Researcher: The surface this antibody Fv covers is a mostly helical patch on the bacterial addiction module antidote protein of the HigA family, where nonpolar side chains lie beside acidic ones.

The target sequence is: MEMKNPVHPGLLIKECLDDLGVSVAEAAQGLGVTRQQLHKIIAQNSSVTPEMAFRLEKALGGVADTWLKMQMNYDLAQVRDRASSILVKKLTTKTAHL

The starting Fv is: VH: QVQLQQWGAGLLKPSETLSLTCAVYGGSLERRRESWIRQPPGKGLEWIGEIFWSVLINYNPSLKSRVTMSVDTSKNQFSLKVSSVTAADTAVYFCARGIRKSRAMDVWGKGTTVTVSS VL: QSVLTQPPSASGTPGQRVSISCSGSSSNIDSSYVWWYQQLPGTAPKLLIFKNNRRPSGVPDRFSGSKSGTSASLAISGLRSEDEADYYCAARDLDFPRVVFGTGTKVTVL

Predicted complex (target, then binder):
């Protein structure tokens, strides 16, 4: 059975850098970010922001929207894994006097 | 064991849009590289573009303005459109799939002959 | 735009060794893996060599690849009549992160 399993965009970034033969240090310089910032994203410890998505589009390709959707899908999957611990009351309409 | 089956219209008039589809059997599109390549009659291979991890799309610069590639993960299919075709687009079109961690394409469709009338 | 240059033809008699050169640049062959395809008449290309010199399962060891600097080479030892085909090199180009194919070499067995 085939399941969709969202991946953090950091994995795709790492695959792109490996495909190009570019170190994280070189990539950070080209992206205009710190090595630490890039390492955190690759390690899945930080999110791709809209600005980072735009930098990734210019440097690695694709479109910024796709990078952001990848991050969004990953984040939603993490939340769904703990959904039962998120306590929320359904908001309902008060009884109206018409 | 992975196989590619491709289809689409083979005879077009100038200015029409070429549309081809490739289905993957015996494997998934997940974390893979899919490509389209064409070969004009009696000529060599020309790379049209690729889709990497169903997300990153790169096109041959000479074709980029006319080419759209897409993926449908629910159908395990990927597609090619070439707009505003001319006789120069007459070719056999192949879909192909890469070896993991390599751009080498180890699985190829059988090809679709596309003829653009004059 | 970028293309890898191959001789248009090569020939040999059965049992001989034939070599096919593939000339590129520092942005492609020198900096990335090279692979080779065999295309028999009327068929799709078949992967023959990848990662410069590796053979997929089912490819005879009489096919070998090498690269040095901006050039790559495919050698066919013990040439057979069924080796009569078109051969294409391919590589990634770093200036254009795209696959570039060679111009192709028709091998004739005489």
């Amino acid at each position: 059975m085939e399941m969709k399993n969202p991946v953090h965009p950091g994995l795709l970034i790492k695959e792109c850098l490996d495909d190009l033969g570019v170190s994280v240090a070189e990539a950070a310089q080209g992206l205009g970010v710190t090595r630490q910032q890039l390492h955190k994203i690759i390690a899945q410890n930080s999110s791709v922001t809209p600005e980072m998505a735009f930098r990734l589009e210019k440097a690695l390709g694709g479109v910024a929207d796709t990078w952001l959707k990848m991050q969004m899908n990953y984040d939603l999957a993490q939340v769904r894994d703990r959904a039962s611990s998120i306590l929320v009351k359904k908001l309902t309409t008060k009884t109206a006097h018409l | 064991q992975v196989q590619l089956q491709q289809w689409g219209a083979g005879l077009l008039k100038p200015s029409e849009t070429l549309s081809l589809t490739c289905a993957v059997y015996g494997g998934s599109l997940e974390r893979r590289r899919e490509s389209w390549i064409r070969q004009p009659p009696g000529k060599g291979l020309e790379w049209i573009g690729e889709i990497f991890w169903s997300v990153l799309i790169n096109y041959n610069p000479s074709l980029k303005s006319r080419v759209t590639m897409s993926v449908d993960t629910s159908k395990n299919q990927f597609s090619l459109k070439v707009s505003s075709v001319t006789a120069a687009d007459t070719a056999v079109y192949f879909c192909a799939r890469g070896i993991r961690k390599s751009r080498a394409m180890d699985v190829w469709g059988k090809g679709t002959t596309v003829t653009v009338s004059s | 735009q970028s293309v890898l240059t191959q001789p248009p033809s090569a020939s040999g008699t059965p049992g001989q060794r034939v070599s096919i050169s593939c000339s590129g640049s520092s942005s492609n062959i020198d900096s990335s893996y090279v692979w080779w395809y065999q295309q028999l008449p009327g068929t799709a290309p078949k992967l023959l060599i990848f990662k410069n010199n590796r053979r997929p399962s089912g490819v005879p060891d009489r096919f070998s690849g090498s690269k040095s600097g901006t050039s790559a080479s495919l050698a066919i030892s013990g040439l057979r009549s069924e080796d009569e085909a078109d051969y294409y090199c391919a590589a990634r180009d770093l200036d254009f992160p795209r696959v570039v194919f060679g111009t192709g070499t028709k091998v004739t067995v005489l």

Modeller: All the structures and binding effects here come from computation, with no measurement behind them. Numbering is sequential along each chain, and binder residues are marked VH or VL.

Researcher: What does VH Ile57Leu do in CDR-H2?

Modeller: It is predicted to be neutral, so the starting design remains the baseline, meaning the best design so far. Both isomers only graze target Gly62, which suggests that their branching matters little.

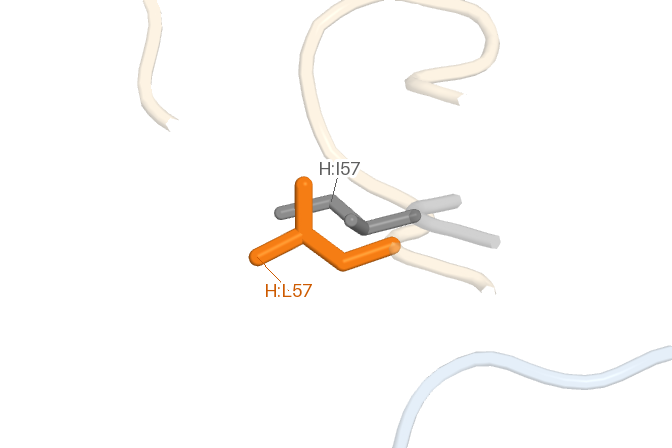
VH Ile57Leu, with the old side chain in gray and the new in orange; target residues, blue in close-ups, are too distant to appear here. In every panel, a dashed line is a polar contact in that particular model; the discussion ignores those that don't recur across predictions.

Researcher: And the charge reversal VH Glu30Arg, in CDR-H1?

Modeller: Affinity is expected to stay about the same, and the baseline stands. Neither side chain holds a lasting contact with the target. Elsewhere, VL Arg92 loses its packing against target Leu20, at no apparent cost.

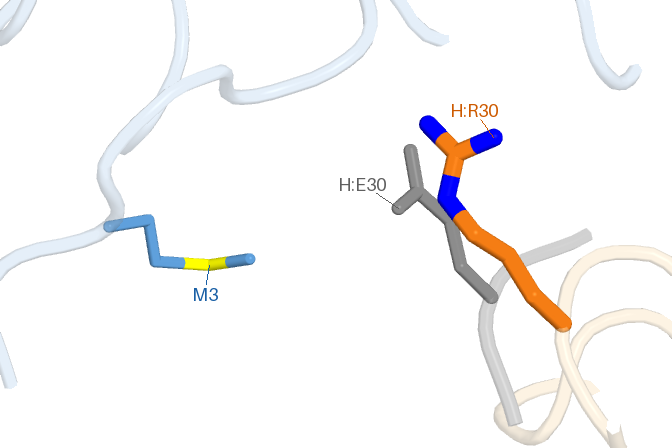
VH Glu30Arg, shown with target Met3.

Researcher: What about VH Arg103Ser, in CDR-H3?

Modeller: It is predicted to strengthen binding greatly, and it becomes the baseline. The arginine forms a salt bridge with target Asp19, which the serine only brushes. However, VH Lys101 now packs against target Asp18 and forms a salt bridge with it. VH Arg33 already pairs with target Asp19, so a second bulky arginine may be dispensable, and removing it may let the loop settle better.

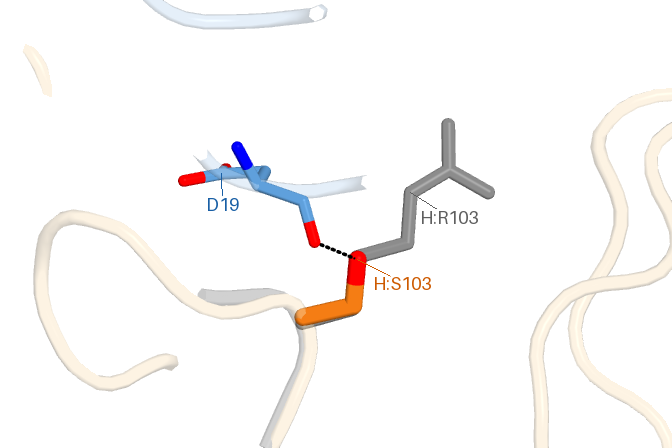
VH Arg103Ser beside target Asp19, with the old binder laid onto the new pose.

Researcher: How does VH Asn58Ser + VH Ser102Ala fare, in CDR-H2 and CDR-H3?

Modeller: The pair is expected to reduce affinity and is dropped. VH Asn58 hydrogen-bonds to the backbone of target Leu60 and Gly62 and rests against Gly61, while the shorter serine keeps only the Gly62 bond. At VH 102, the bond to target Asp19 uses the binder's backbone and survives with alanine. VL Pro97 gains contact with target Gly61. The lost asparagine contacts are a plausible cause, but this step does not separate the substitutions.

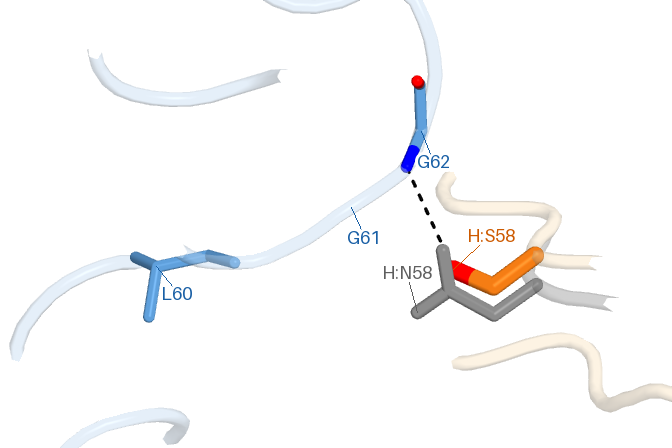
VH Asn58Ser, shown with target Leu60, Gly61 and Gly62.

Researcher: What happens with VH Arg33Leu, in CDR-H1?

Modeller: It is predicted to be deleterious, so arginine stays. Its salt bridge with target Asp19 disappears, and leucine finds no stable partner. VH Phe52 gains packing against that aspartate and VH Ser103 hydrogen-bonds to it, but these apparently cannot replace a positive charge at VH 33.

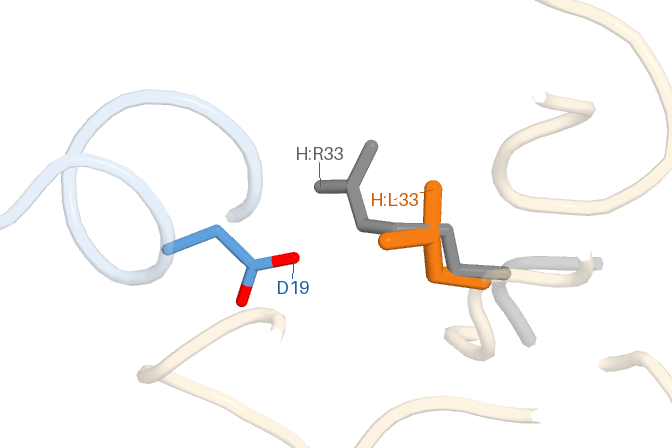
VH Arg33Leu, shown with target Asp19.

Researcher: And VL Leu94Met, in CDR-L3?

Modeller: Predicted binding is essentially unchanged, as is the baseline. Both side chains lie against target Leu20, so either nonpolar shape seems adequate. VL Pro97 gains contact with target Gly61, while VH Leu56 loses contact with target Leu12.

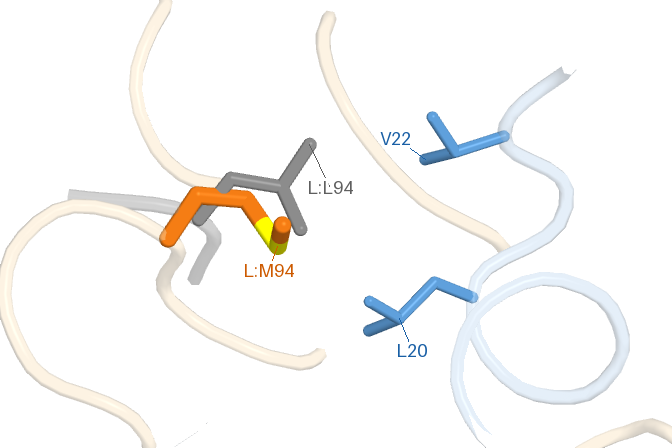
VL Leu94Met, shown with target Leu20 and Val22.

Researcher: What does VL Tyr33Leu do in CDR-L1?

Modeller: It is predicted to be neutral and is not kept. Tyrosine covers target Leu20 and Gly21, whereas leucine reaches only Gly21, and VH Leu56 again slips off target Leu12. The aromatic ring appears dispensable here.

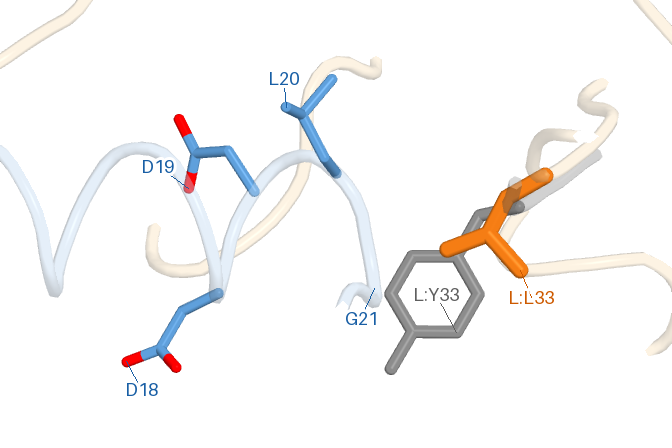
VL Tyr33Leu, shown with target Asp18, Asp19, Leu20 and Gly21.

Researcher: How about VH Trp53Ser, in CDR-H2?

Modeller: This is predicted to weaken binding, and the baseline keeps tryptophan. Its broad ring spans target Val7, Leu11, Leu12 and Glu15, while serine makes no persistent contact. VH Arg31 picks up target Leu11, but probably cannot cover this largely nonpolar patch as well.

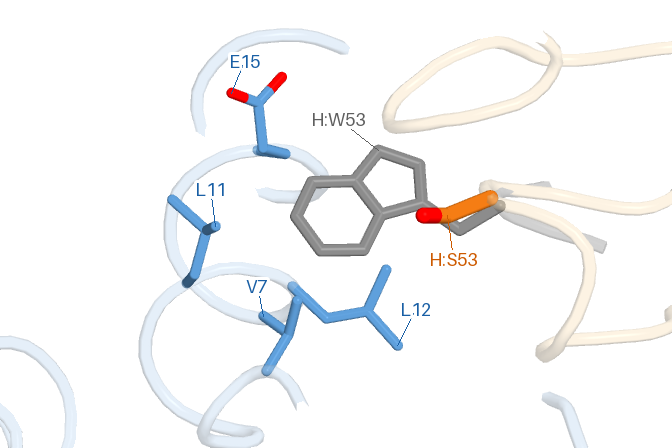
VH Trp53Ser, shown with target Val7, Leu11, Leu12 and Glu15.

Researcher: Back in CDR-L1, what about VL Tyr33Phe?

Modeller: No real change in affinity is expected, so tyrosine stays. Phenylalanine retains the contacts with target Leu20 and Gly21 and adds Asp19. Together with the leucine result, this suggests that the position needs neither the hydroxyl nor the ring.

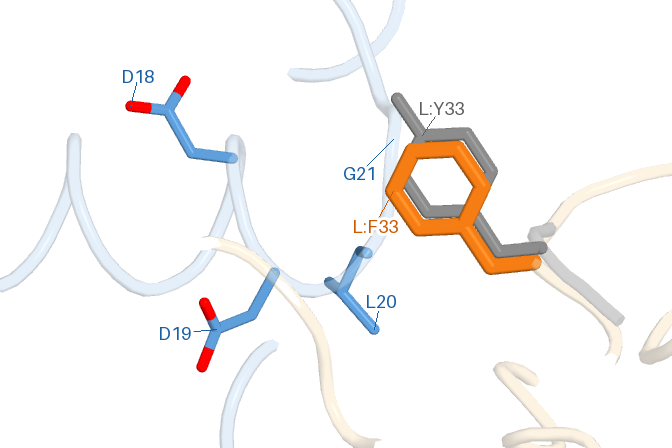
VL Tyr33Phe, shown with target Asp18, Asp19, Leu20 and Gly21.

Researcher: What follows from VH Leu56Glu, in CDR-H2?

Modeller: It is expected to reduce affinity sharply and is rejected. Leucine nestles against target Leu12, Gly62 and Trp67. The glutamate variant cannot be placed reliably on the target, so its contacts are unknown. A likely reason is the cost of burying a negative charge among nonpolar groups.

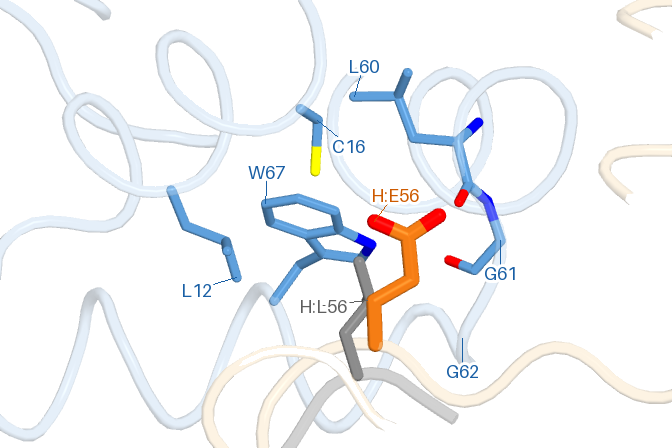
VH Leu56Glu, with the variant laid onto the earlier design's pose, among target Leu12, Cys16, Leu60, Gly61, Gly62 and Trp67.

Researcher: And VH Trp53Leu, in the same loop?

Modeller: It is predicted to be strongly deleterious, leaving the baseline as it is. Of the tryptophan's target partners, Val7, Leu11, Leu12 and Glu15, leucine retains only Leu12. VL Pro97 gains contact with target Gly61. Nonpolar character alone seems insufficient without the ring's breadth, though the contacts do not explain why leucine fares worse than serine.

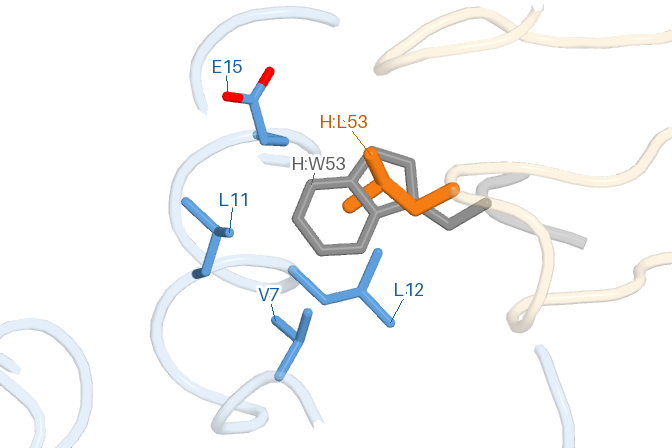
VH Trp53Leu, shown with target Val7, Leu11, Leu12 and Glu15.

Researcher: What does VL Arg92Leu do in CDR-L3?

Modeller: Binding is predicted to weaken, so arginine is retained. Both residues sit against target Leu20, and in the variant VL Arg98 even gains a hydrogen bond to the backbone of target Ala59 and contact with Leu60. The contacts therefore leave the result unexplained, although losing a positive charge near an acidic surface may contribute.

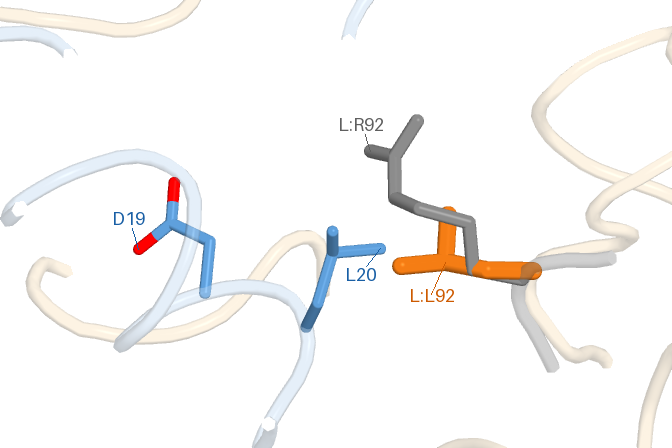
VL Arg92Leu, shown with target Asp19 and Leu20.

Researcher: How does VL Ser31Gly fare, in CDR-L1?

Modeller: It is predicted to be neutral and is not carried forward. Serine only skims target Leu20 and Val22, so little seems lost when glycine gives up those contacts. VL Pro97 gains contact with target Gly61 here too.

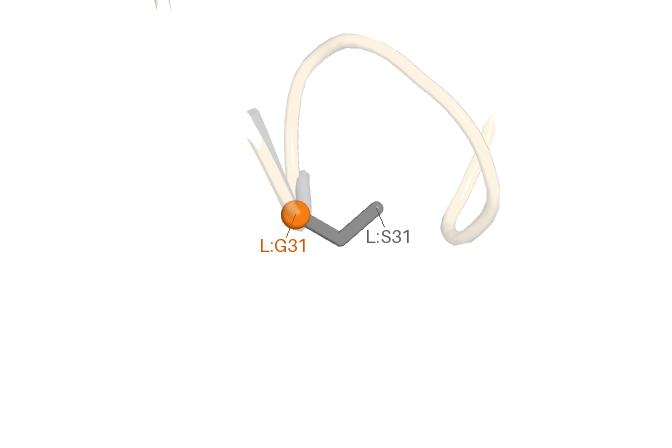
VL Ser31Gly, with no target residue near enough to be drawn.

Researcher: What about VH Phe52Lys, in CDR-H2?

Modeller: It is expected to enhance affinity, and it joins VH Arg103Ser in the baseline. Phenylalanine lies against target Leu12, Glu15 and Cys16. Lysine keeps the Cys16 contact and forms a salt bridge with target Asp19, although VH Lys101 loses its bridge to target Asp18. A hydrocarbon chain with a charged tip may suit this border between nonpolar and acidic surface.

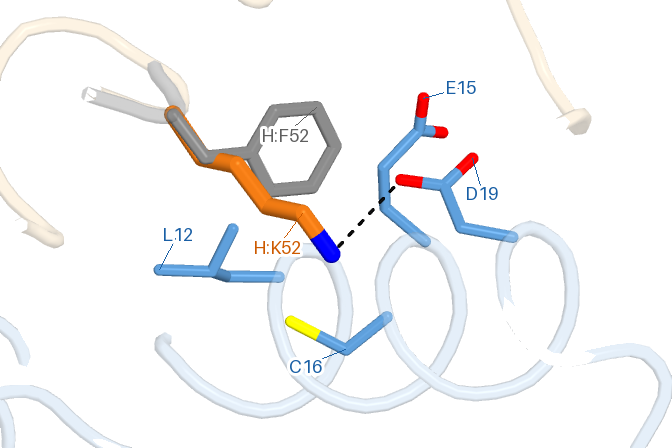
VH Phe52Lys, shown with target Leu12, Glu15, Cys16 and Asp19.

Researcher: And VH Trp53Tyr + VH Ser102Phe, in CDR-H2 and CDR-H3?

Modeller: Together they are predicted to weaken binding greatly, and neither is kept. Tyrosine meets the same target residues as tryptophan. Phenylalanine loses the serine's backbone hydrogen bond to target Asp19 and hardly reaches that residue. Its neighbours lose contacts too: VH Arg100 its salt bridge with target Glu15, VH Lys101 its packing against target Asp18, and VH Ser103 its hydrogen bond to the backbone of target Asp19.

New contacts, including a salt bridge from VH Arg33 to target Glu15, do not compensate. The bulky phenylalanine may disturb CDR-H3, but a cost from the smaller ring at VH 53 cannot be excluded.

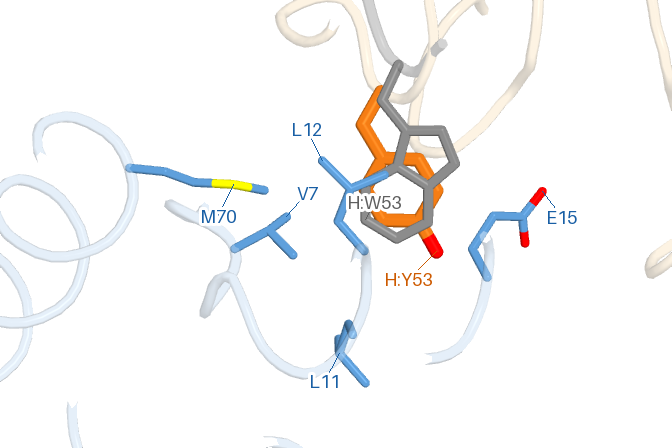
VH Trp53Tyr, shown with target Val7, Leu11, Leu12, Glu15 and Met70.

Researcher: What happens with VH Arg33Lys + VL Ser32Tyr, in CDR-H1 and CDR-L1?

Modeller: The pair is predicted to be beneficial, and both enter the baseline. Where arginine bridges to target Asp19, lysine packs against and forms salt bridges with both Glu15 and Asp19. Tyrosine rests against target Leu20, which serine scarcely reaches.

VH Lys101 also gains a backbone hydrogen bond to target Glu15, and VL Phe96 meets target Ala59. In exchange, VH Arg100 loses its bridge to target Glu15, while VL Leu94 and VL Pro97 leave target Leu20 and Leu60, respectively. Charge pairing and fuller nonpolar coverage could both help, so neither substitution gets sole credit.

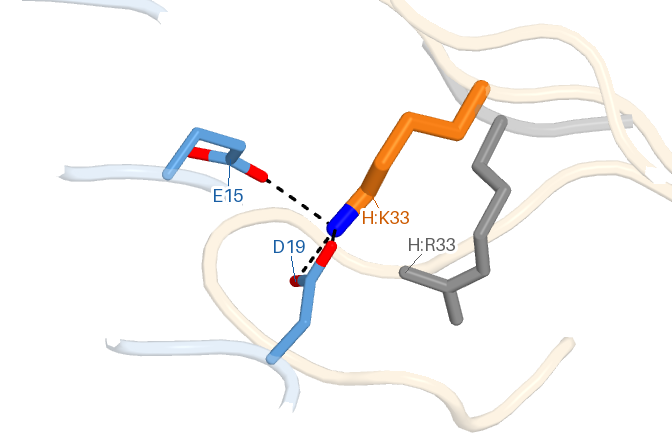
VH Arg33Lys, shown with target Glu15 and Asp19.

Researcher: How about VH Val55Thr + VH Ile57Gln, in CDR-H2?

Modeller: This step is expected to reduce affinity greatly, and the baseline holds. Valine sits against target Thr66 and Met70, whereas threonine only grazes target Asn5, Val7 and Leu11. Glutamine loses the isoleucine's faint contact with target Gly62. The binder shifts, gaining hydrogen bonds from VH Ser103 to target Asp19 but losing the packing of VH Arg31 against target Val7 and of VH Lys33 against target Glu15 and Asp19. Added polarity may unseat CDR-H2, though the two effects cannot be separated.

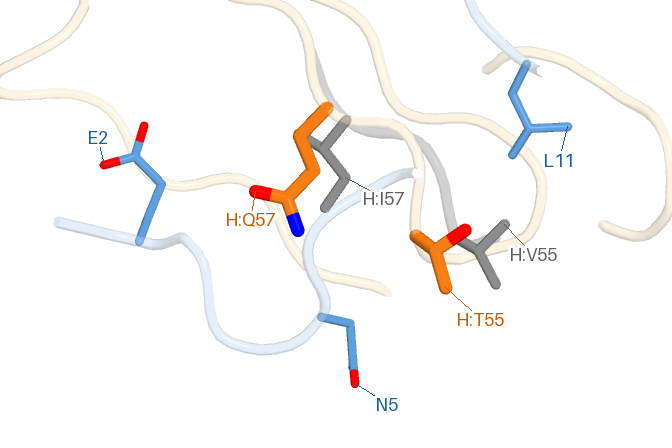
VH Val55Thr + VH Ile57Gln, with the old binder laid onto the new pose, shown with target Glu2, Asn5 and Leu11.

Researcher: Which design ranks highest overall?

Modeller: The one carrying VH Arg33Lys + VH Phe52Lys + VH Arg103Ser + VL Ser32Tyr. It is predicted to bind far more strongly than the start, and its interface is modelled with confidence.

Its sequence is: VH: QVQLQQWGAGLLKPSETLSLTCAVYGGSLERRKESWIRQPPGKGLEWIGEIKWSVLINYNPSLKSRVTMSVDTSKNQFSLKVSSVTAADTAVYFCARGIRKSSAMDVWGKGTTVTVSS VL: QSVLTQPPSASGTPGQRVSISCSGSSSNIDSYYVWWYQQLPGTAPKLLIFKNNRRPSGVPDRFSGSKSGTSASLAISGLRSEDEADYYCAARDLDFPRVVFGTGTKVTVL

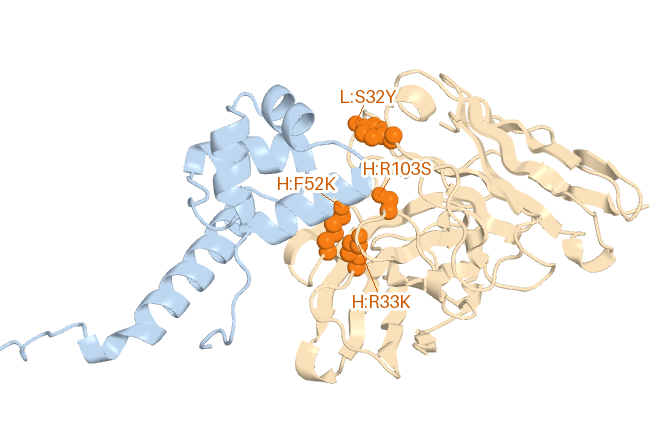
The whole final complex, with the target in pale blue, the binder in pale orange and the side chains that differ from the start as orange spheres.

Researcher: So what does this target want from a binder?

Modeller: The predictions favor nonpolar coverage from CDR-H2: the broad ring of VH Trp53 over target Val7, Leu11 and Leu12, VH Leu56 against target Leu12 and Trp67, and probably VH Val55 against target Thr66 and Met70. VH Asn58 appears useful for bonding to the target's backbone.

For target Glu15 and Asp19, they favor well-placed positive charges, with lysines at VH 33 and VH 52, alongside a small residue at VH 103 and probably at VH 102. VL Tyr32 and VL Arg92 cover target Leu20, while VL 31, VL 33 and VL 94 tolerate the substitutions tried.

They argue against serine or leucine at VH 53, an acid at VH 56, arginine at VH 103, and replacing the positive charge at VH 33 or VL 92 with leucine. On the less direct evidence of paired substitutions, they also discourage bulk at VH 102 and making VH 55 and VH 57 polar together.